User: How can a binder grip a site where exposed strand backbone runs between acidic side chains and hydrophobic patches? The target is a bacterial CooT family nickel-binding protein, and the design is an 82-residue minibinder.

Target sequence: MCEANAYIVDEKGDNTLVMEAVDLVEPEEDGVKLISIFGEQKFLKAKIHSLSLVDHKIFLKSDG

Starting binder: GKEPFIIRTPNGRQIAVFLDPDKKKFTIIMSPKRIREYIEENPDADPSYINVKSPKEAMKAIKEIIEKASGETVEFKPDELQ

This is the structural model for those sequences.
């Protein structure tokens, strides 16, 4: 409900779902750490691109 | 030094941004339970509460907090999410 789904956005604007129900996002020097409400953790070589609070979405963009 | 900023919307949603200015890092936490746990694990925390009137204002506040502490620019696209 307060959590968000995370997507990687490519250069064409297409979205690829990478984790559902994310409630923690932590940028790191070489990427971004995501944690879901279920305890799943992922580290992606990406940066936060944008946030949609209305749609409960996090958009990440791969390091280019 | 971590500095929590708790952004509250009129519909009761909370988003926390935890800043570590010494490391130029931030953490975004979007669930009330994890926000509470994170504050309890950081006893030096002195939360700032920011009441916003809309999701657009919430995104602006988050952007300003992140840019001020980290120097990174985060783009927000509220018009594309209608």
């Amino acid at each position: 409900m307060c959590e968000a789904n995370a997507y990687i956005v490519d250069e064409k604007g297409d979205n690829t779902l990478v984790m559902e129900a994310v409630d923690l996002v932590e940028p790191e020097e070489d990427g971004v750490k995501l944690i879901s409400i279920f305890g799943e953790q992922k580290f992606l070589k990406a940066k936060i691109h944008s946030l949609s609070l209305v749609d409960h979405k996090i958009f990440l963009k791969s390091d280019g | 030094g971590k500095e929590p900023f708790i952004i509250r919307t009129p519909n009761g949603r909370q988003i926390a941004v935890f800043l570590d200015p010494d490391k130029k890092k931030f953490t975004i936490i979007m669930s009330p339970k994890r926000i509470r746990e994170y504050i309890e694990e950081n006893p030096d925390a002195d939360p700032s509460y920011i009441n916003v009137k809309s999701p657009k204002e919430a995104m602006k506040a988050i952007k300003e907090i992140i840019e001020k502490a980290s120097g990174e620019t985060v783009e927000f696209k509220p018009d594309e999410l209608q």

Model: Polar groups need partners to replace the water they lose, while hydrophobic patches need a close fit. At the start, the binder's third strand and the following loop pair with the backbone of target Val25 and Asp23. Binder Lys25 and Arg34 form salt bridges with target Glu28 and Asp23, and binder Met59 covers target Leu51 and Leu53.

All structures and binding outcomes here are computed predictions, not measurements. Each trial is compared with the working design, the best so far. Swaps are always in the binder, and target residues are labelled as such.

User: What happens with Met30 to Leu, Asp79 to Lys and Glu80 to Asp?

Model: All sit in loops. Met30 pairs with the backbone of target Asp23 and touches target Ala4, Val22 and Ile58, while the others have no stable contacts. The trial is predicted to improve binding and becomes the working design. Leu30 keeps only its contacts with target Asp23, but Lys79 forms a salt bridge with target Asp55, and Asp80 hydrogen-bonds to the backbone of target Leu53 and Val54. Glu75 also pairs with target Leu51. Anchoring the binder's tail probably helps, though no swap is isolated.

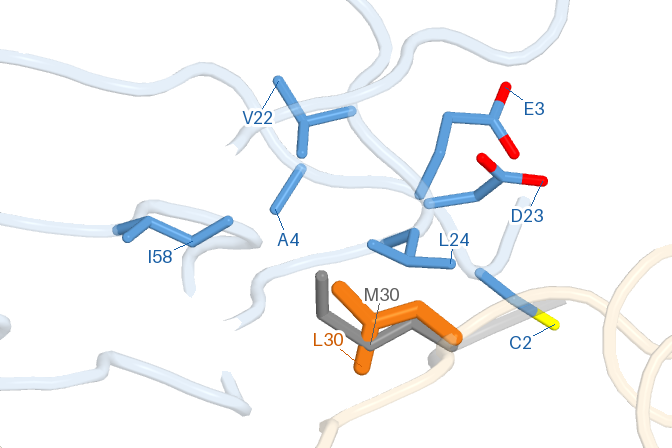
Met30 to Leu near target Ala4, Val22 and Asp23, with the old side chain gray, the new one orange and target residues blue. Dashes in these pictures mark polar contacts in a single prediction; the description keeps to bonds found in a majority of the models.

User: What about Tyr38 to Phe and Glu75 to His?

Model: Tyr38, in the first helix, rests on target Leu24, and Glu75 pairs with target Leu51. Predicted binding is about the same, so neither swap is kept. Both contacts survive, and His75 adds backbone pairing with target His49. The tyrosine hydroxyl seems dispensable.

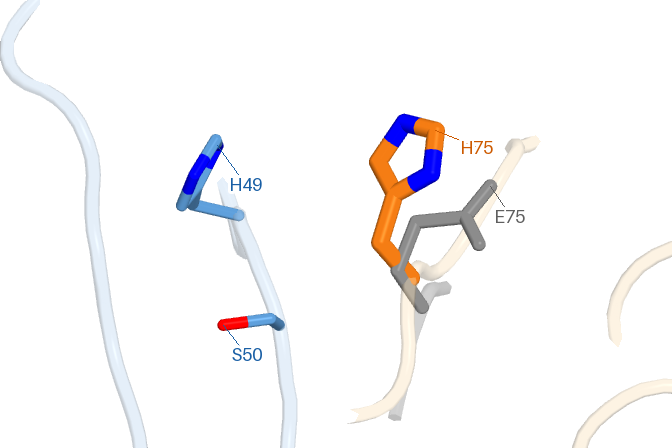
Glu75 to His beside target His49 and Ser50.

User: And Thr27 to Arg with Tyr38 to Arg?

Model: Both old residues touch target Leu24, and Thr27, in the third strand, hydrogen-bonds to target Glu26. This pair is predicted to weaken binding greatly. Arg27 touches target Glu26 without that bond, and Arg38 only grazes target Leu24. Charged side chains probably cover this leucine poorly.

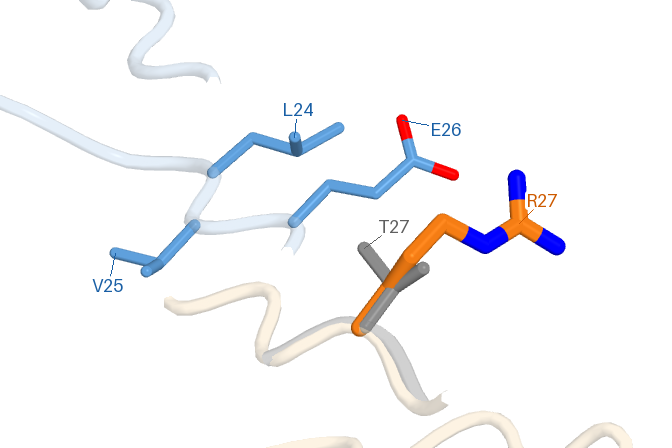
Thr27 to Arg beside target Leu24, Val25 and Glu26.

User: How do Arg13 to Gly and Leu30 to Met fare?

Model: Arg13, in the second strand, hydrogen-bonds to the backbone of target Leu53, while Leu30 pairs with target Asp23. The variant is far less likely to bind, by the model. Gly13 loses its bond, whereas Met30 keeps the pairing and adds target Val22. Glycine may loosen the strand, but methionine could share the blame.

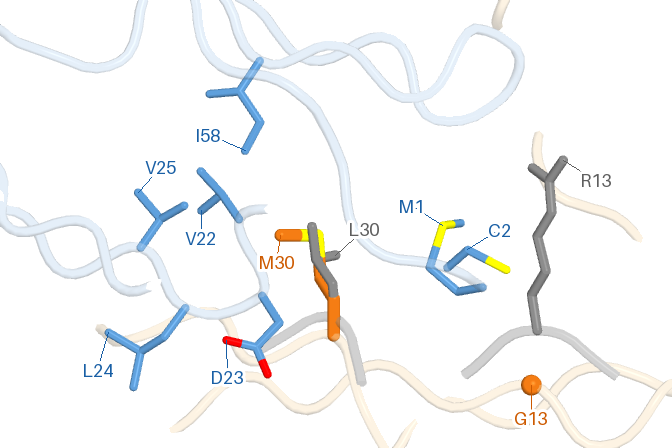
Leu30 to Met and Arg13 to Gly, with target Met1, Val22 and Asp23.

User: What of Lys25 to Tyr, Phe26 to Lys and Ile62 to Lys?

Model: On the third strand, Lys25 bridges to target Glu28 and Phe26 lies against target Pro27 and Ile48. Ile62, in the second helix, skims target Leu53. The swaps are predicted to impair binding severely. The binder shifts, with Tyr25 meeting target Ile48, Ser50 and Leu51, Lys26 retaining target Pro27, and Lys62 lacking a partner. Losing the salt bridge and charging hydrophobic positions may both hurt.

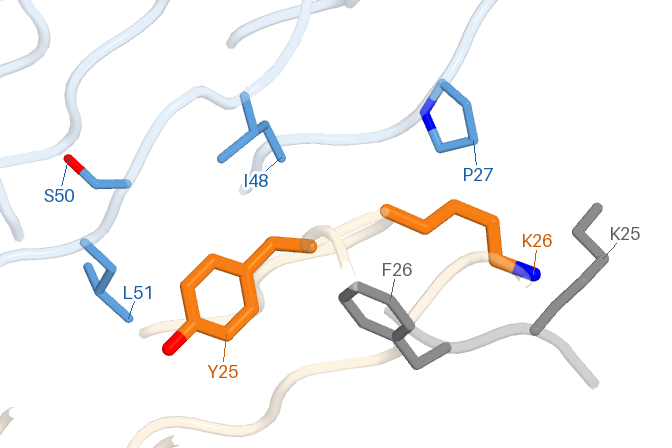
Phe26 to Lys and Lys25 to Tyr near target Pro27, Ile48 and Leu51, with the old binder overlaid on the new pose.

User: And Phe26 to Tyr with Ala69 to Phe?

Model: Phe26 touches target Pro27 and Ile48, while Ala69, in the second helix, has no lasting target contact. Together the swaps are predicted to strengthen binding, and both enter the working design. Tyr26 touches only target Pro27, and Phe69 gains no partner. The contacts do not explain the gain, and neither swap can be credited alone.

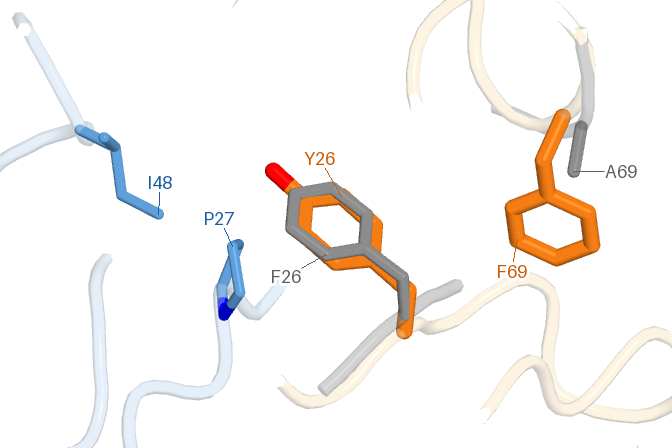
Phe26 to Tyr and Ala69 to Phe, with target Pro27 and Ile48.

User: What follows from Pro10 to Glu, Lys60 to Leu and Lys77 to Leu?

Model: Loop residue Pro10 and helical Lys60 lack stable target contacts. Lys77, in the tail, pairs with the backbone of target Leu51 and touches target Ser52 and Phe59. Predicted binding hardly changes, so the working design stands. Of the new residues, only Leu77 makes contact, with target Phe59, suggesting that lysine is not essential there.

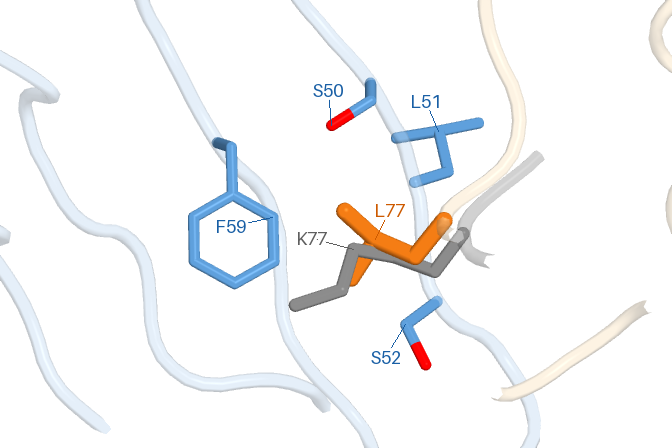
Lys77 to Leu near target Leu51, Ser52 and Phe59.

User: How about Gln14 to Phe, Lys25 to Tyr and Tyr26 to Met?

Model: Gln14, in the second strand, has no regular target partner. Lys25 meets target Glu26 and Glu28, and Tyr26 meets target Pro27. By the model, this variant is much less likely to bind. It cannot be placed reliably, so its contacts are unknown. Removing the positive charge beside those glutamates is one plausible cause.

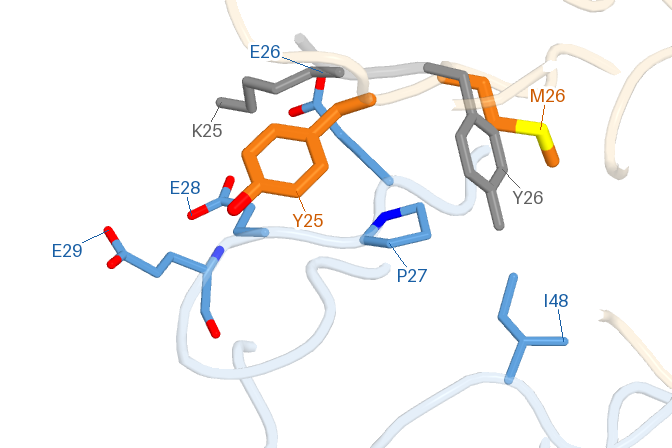
Lys25 to Tyr and Tyr26 to Met near target Glu26, Pro27 and Glu28, with the variant overlaid on the earlier pose.

User: What do Ile15 to Leu and Thr27 to Ala do?

Model: Ile15, in the second strand, touches target Leu53. Thr27 touches target Leu24 and hydrogen-bonds to target Glu26. Expected binding stays level, and neither swap is adopted. Leu15 preserves its contact, while Ala27 merely rests against target Glu26, so threonine's hydrogen bond appears to matter little.

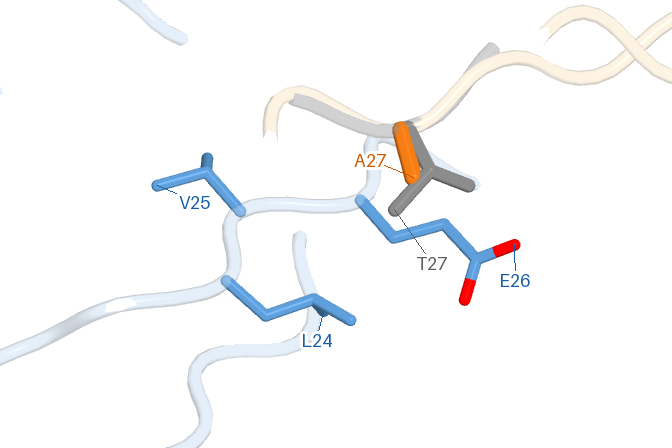
Thr27 to Ala beside target Leu24 and Glu26.

User: And Ile15 to Leu with Phe18 to Tyr?

Model: Ile15 lies against target Leu53, while Phe18, on the same strand, makes no consistent target contact. The combination is predicted to weaken binding. Leu15 keeps its partner, but Ile29 leaves target Leu24, and Lys77 leaves target Ser52 and Phe59. Since Leu15 is tolerated in the previous trial, an indirect effect of Tyr18, still off the interface, seems likelier.

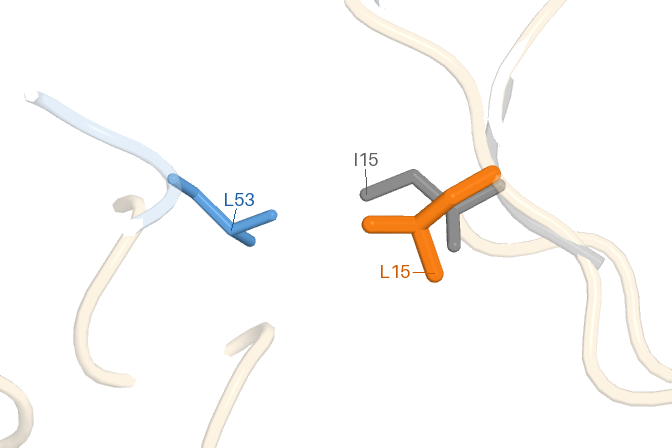
Ile15 to Leu beside target Leu53.

User: What about Pro4 to Leu and Glu75 to Asn?

Model: Pro4, in the first strand, has no stable target partner, and Glu75 pairs with target Leu51. Modelled binding is essentially unchanged, and the working design stays. Leu4 gains nothing, Asn75 loses the pairing, and the salt bridge to target Asp55 disappears. The tail seems able to spare some contacts.

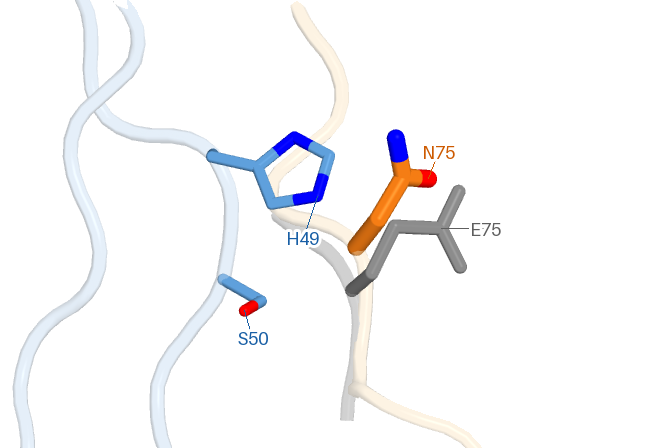
Glu75 to Asn near target His49 and Ser50.

User: What if Thr27 to Ala and Lys77 to Leu are combined?

Model: Thr27 contacts target Leu24 and Glu26, and Lys77 contacts target Leu51, Ser52 and Phe59. Binding is predicted to remain similar, so neither is carried forward. Ala27 still touches target Glu26, while Leu77 has no persistent contact. Both original side chains again look replaceable.

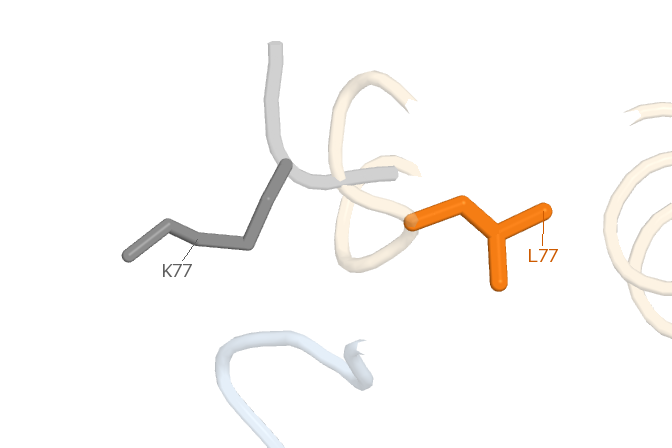
Lys77 to Leu, with the old binder overlaid on the new pose and no target residue near enough to draw.

User: And Leu30 to Arg, Glu75 to Tyr and Asp80 to Met?

Model: Leu30 and Glu75 pair with target Asp23 and Leu51, respectively. Asp80 hydrogen-bonds to target Ser52 and the backbone of target Leu53 and Val54. This trial is predicted to impair binding greatly, and no dependable arrangement emerges. Arginine may suit its partly hydrophobic surroundings poorly, and methionine cannot reproduce aspartate's bonds.

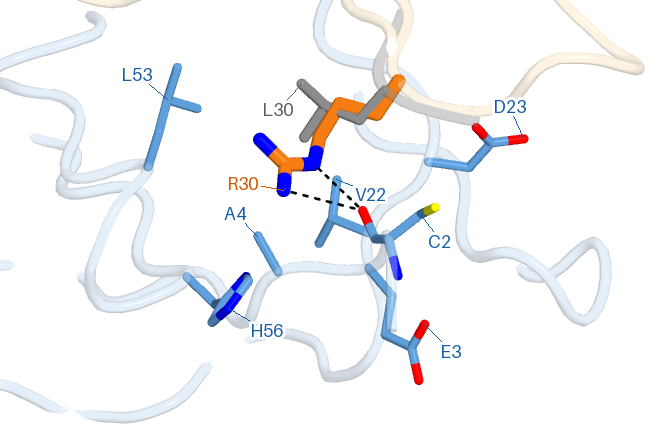
Leu30 to Arg near target Ala4, Val22 and Asp23.

User: How do Leu30 to Pro, Pro47 to Val and Val74 to Ile compare?

Model: Among these loop residues, Leu30 pairs with target Asp23, Val74 touches target Leu51, and Pro47 has no firm contact. The model makes this variant far less likely to bind. Pro30 reaches target Ala4, Val22 and Ile58 but loses the pairing, Ile74 adds target Ile48 and Ser50, and Val47 adds nothing. Proline lacks a backbone NH, which may outweigh the extra packing.

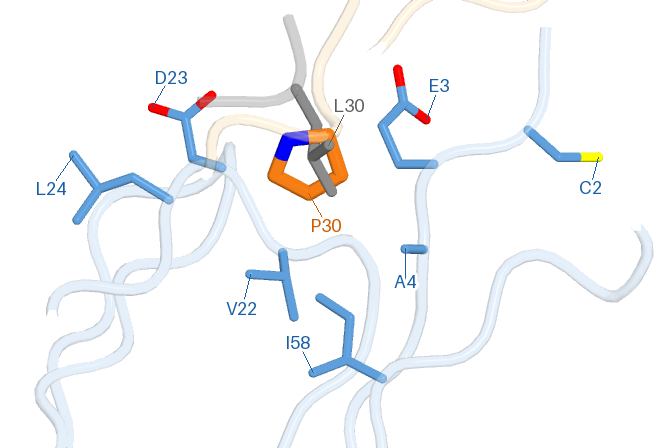
Leu30 to Pro among target Ala4, Val22, Asp23 and Ile58.

User: What happens with Gln14 to Phe, Lys25 to Trp and Arg34 to Met?

Model: Gln14 lacks a stable contact, and Lys25 bridges to target Glu28. Arg34, in the first helix, bridges to target Asp23, touches target Leu24 and Ile35, and hydrogen-bonds to the backbone of target Ser36. The swaps are predicted to weaken binding sharply, leaving the binder's placement uncertain. Removing positive partners for the acidic strand is a likely reason.

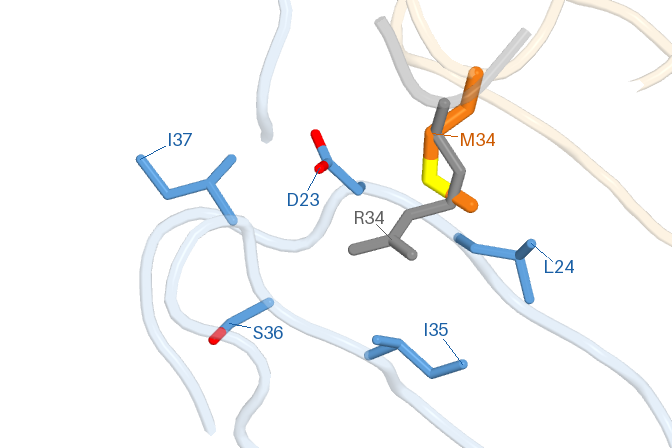
Arg34 to Met near target Asp23, Leu24 and Ser36.

User: And Leu30 to Asn, Tyr38 to Lys and Glu75 to Asn?

Model: The old residues meet target Asp23, Leu24 and Leu51, respectively. The set is predicted to impair binding heavily. Asn30 keeps its pairing, Lys38 loses target Leu24, and Asn75 bonds to the backbone of target His49 instead. Asn75 is tolerated in an earlier trial, so lost hydrophobic character at 30 or 38 is the likelier cause.

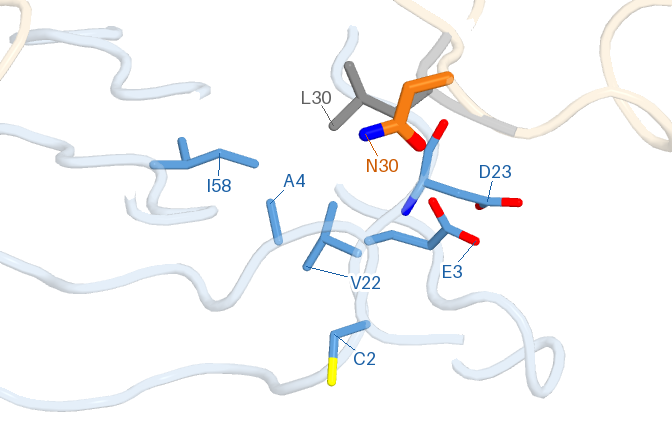
Leu30 to Asn near target Val22, Asp23 and Ile58.

User: What of Ser31 to Ala, Lys79 to Ile and Asp80 to Ala?

Model: Loop residue Ser31 hydrogen-bonds to target Asp23, Lys79 bridges to target Asp55, and Asp80 bonds to target Ser52, Leu53 and Val54. The result is less likely to bind, by the model. Ala31 still touches target Asp23, but all those polar bonds vanish, which probably accounts for the decline.

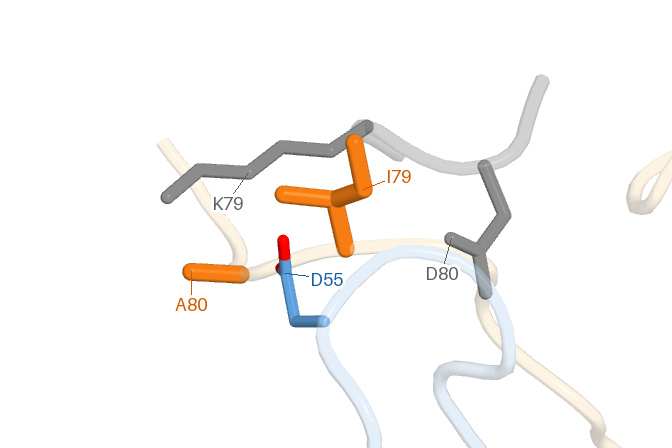
Asp80 to Ala and Lys79 to Ile near target Asp55, with the old binder overlaid on the new pose.

User: How about Leu30 to Val and Lys79 to Asn?

Model: Leu30 pairs with target Asp23, and Lys79 bridges to target Asp55. These swaps are predicted to weaken binding greatly. Val30 keeps the pairing and adds target Glu3, while Asn79 disengages and Asp80 loses its bond to target Val54. Another trial loses that salt bridge without penalty, so valine's branched shape or wider loosening of the tail may matter more.

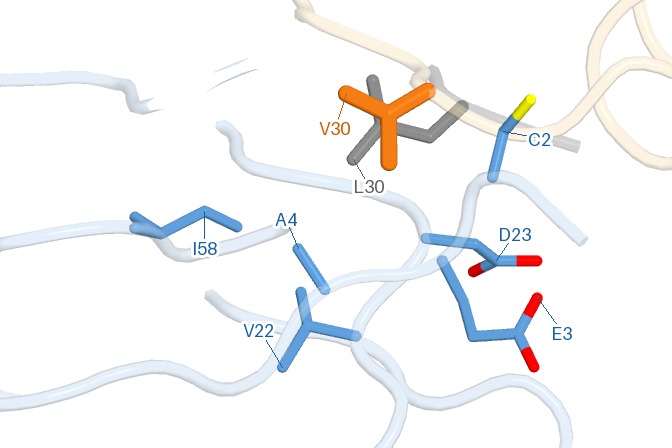
Leu30 to Val near target Glu3, Val22 and Asp23.

User: Which design is best overall?

Model: The predictions favor the one carrying Met30 to Leu, Asp79 to Lys and Glu80 to Asp, followed by Phe26 to Tyr and Ala69 to Phe. Its interface is modelled with confidence.

Final binder: GKEPFIIRTPNGRQIAVFLDPDKKKYTIILSPKRIREYIEENPDADPSYINVKSPKEAMKAIKEIIEKFSGETVEFKPKDLQ

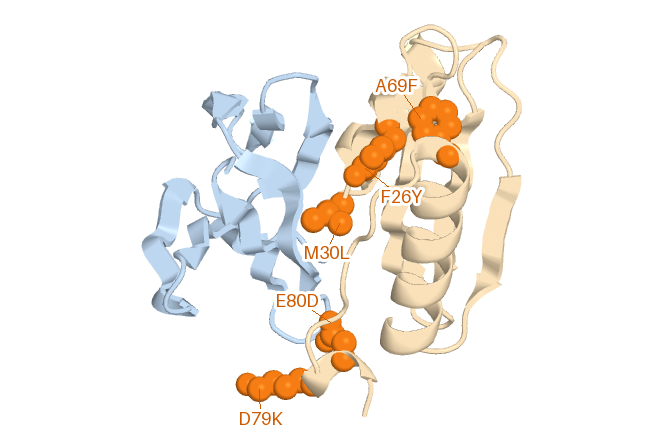
The whole final complex, with the target pale blue, the binder pale orange and side chains that differ from the start as orange spheres.

User: What does this target want from a binder?

Model: The predictions favor backbone pairing along two target stretches, with binder positions 28 and 30 against target Val25 and Asp23, and the tail against target Leu51. Around these, they favor positive Lys25 and Arg34 opposite target Glu28 and Asp23, aromatic rings at 26 and 38 over target Pro27 and Leu24, and leucine at 30. Hydrophobic residues at 15, 59 and 74 cover target Leu51 and Leu53, while Lys79 and Asp80 supply polar partners for target Ser52 through Asp55. Positions 75 and 77 tolerate some variety, and 27 accepts alanine.

The predictions disfavor removing the positive charges at 25 and 34, putting charges at 26, 30 or 38, placing proline where the backbone must pair, and stripping the polar groups from 79 and 80. Every trial replacing Leu30 is predicted to weaken binding greatly, but because swaps come in groups, each preference at a single position remains an inference.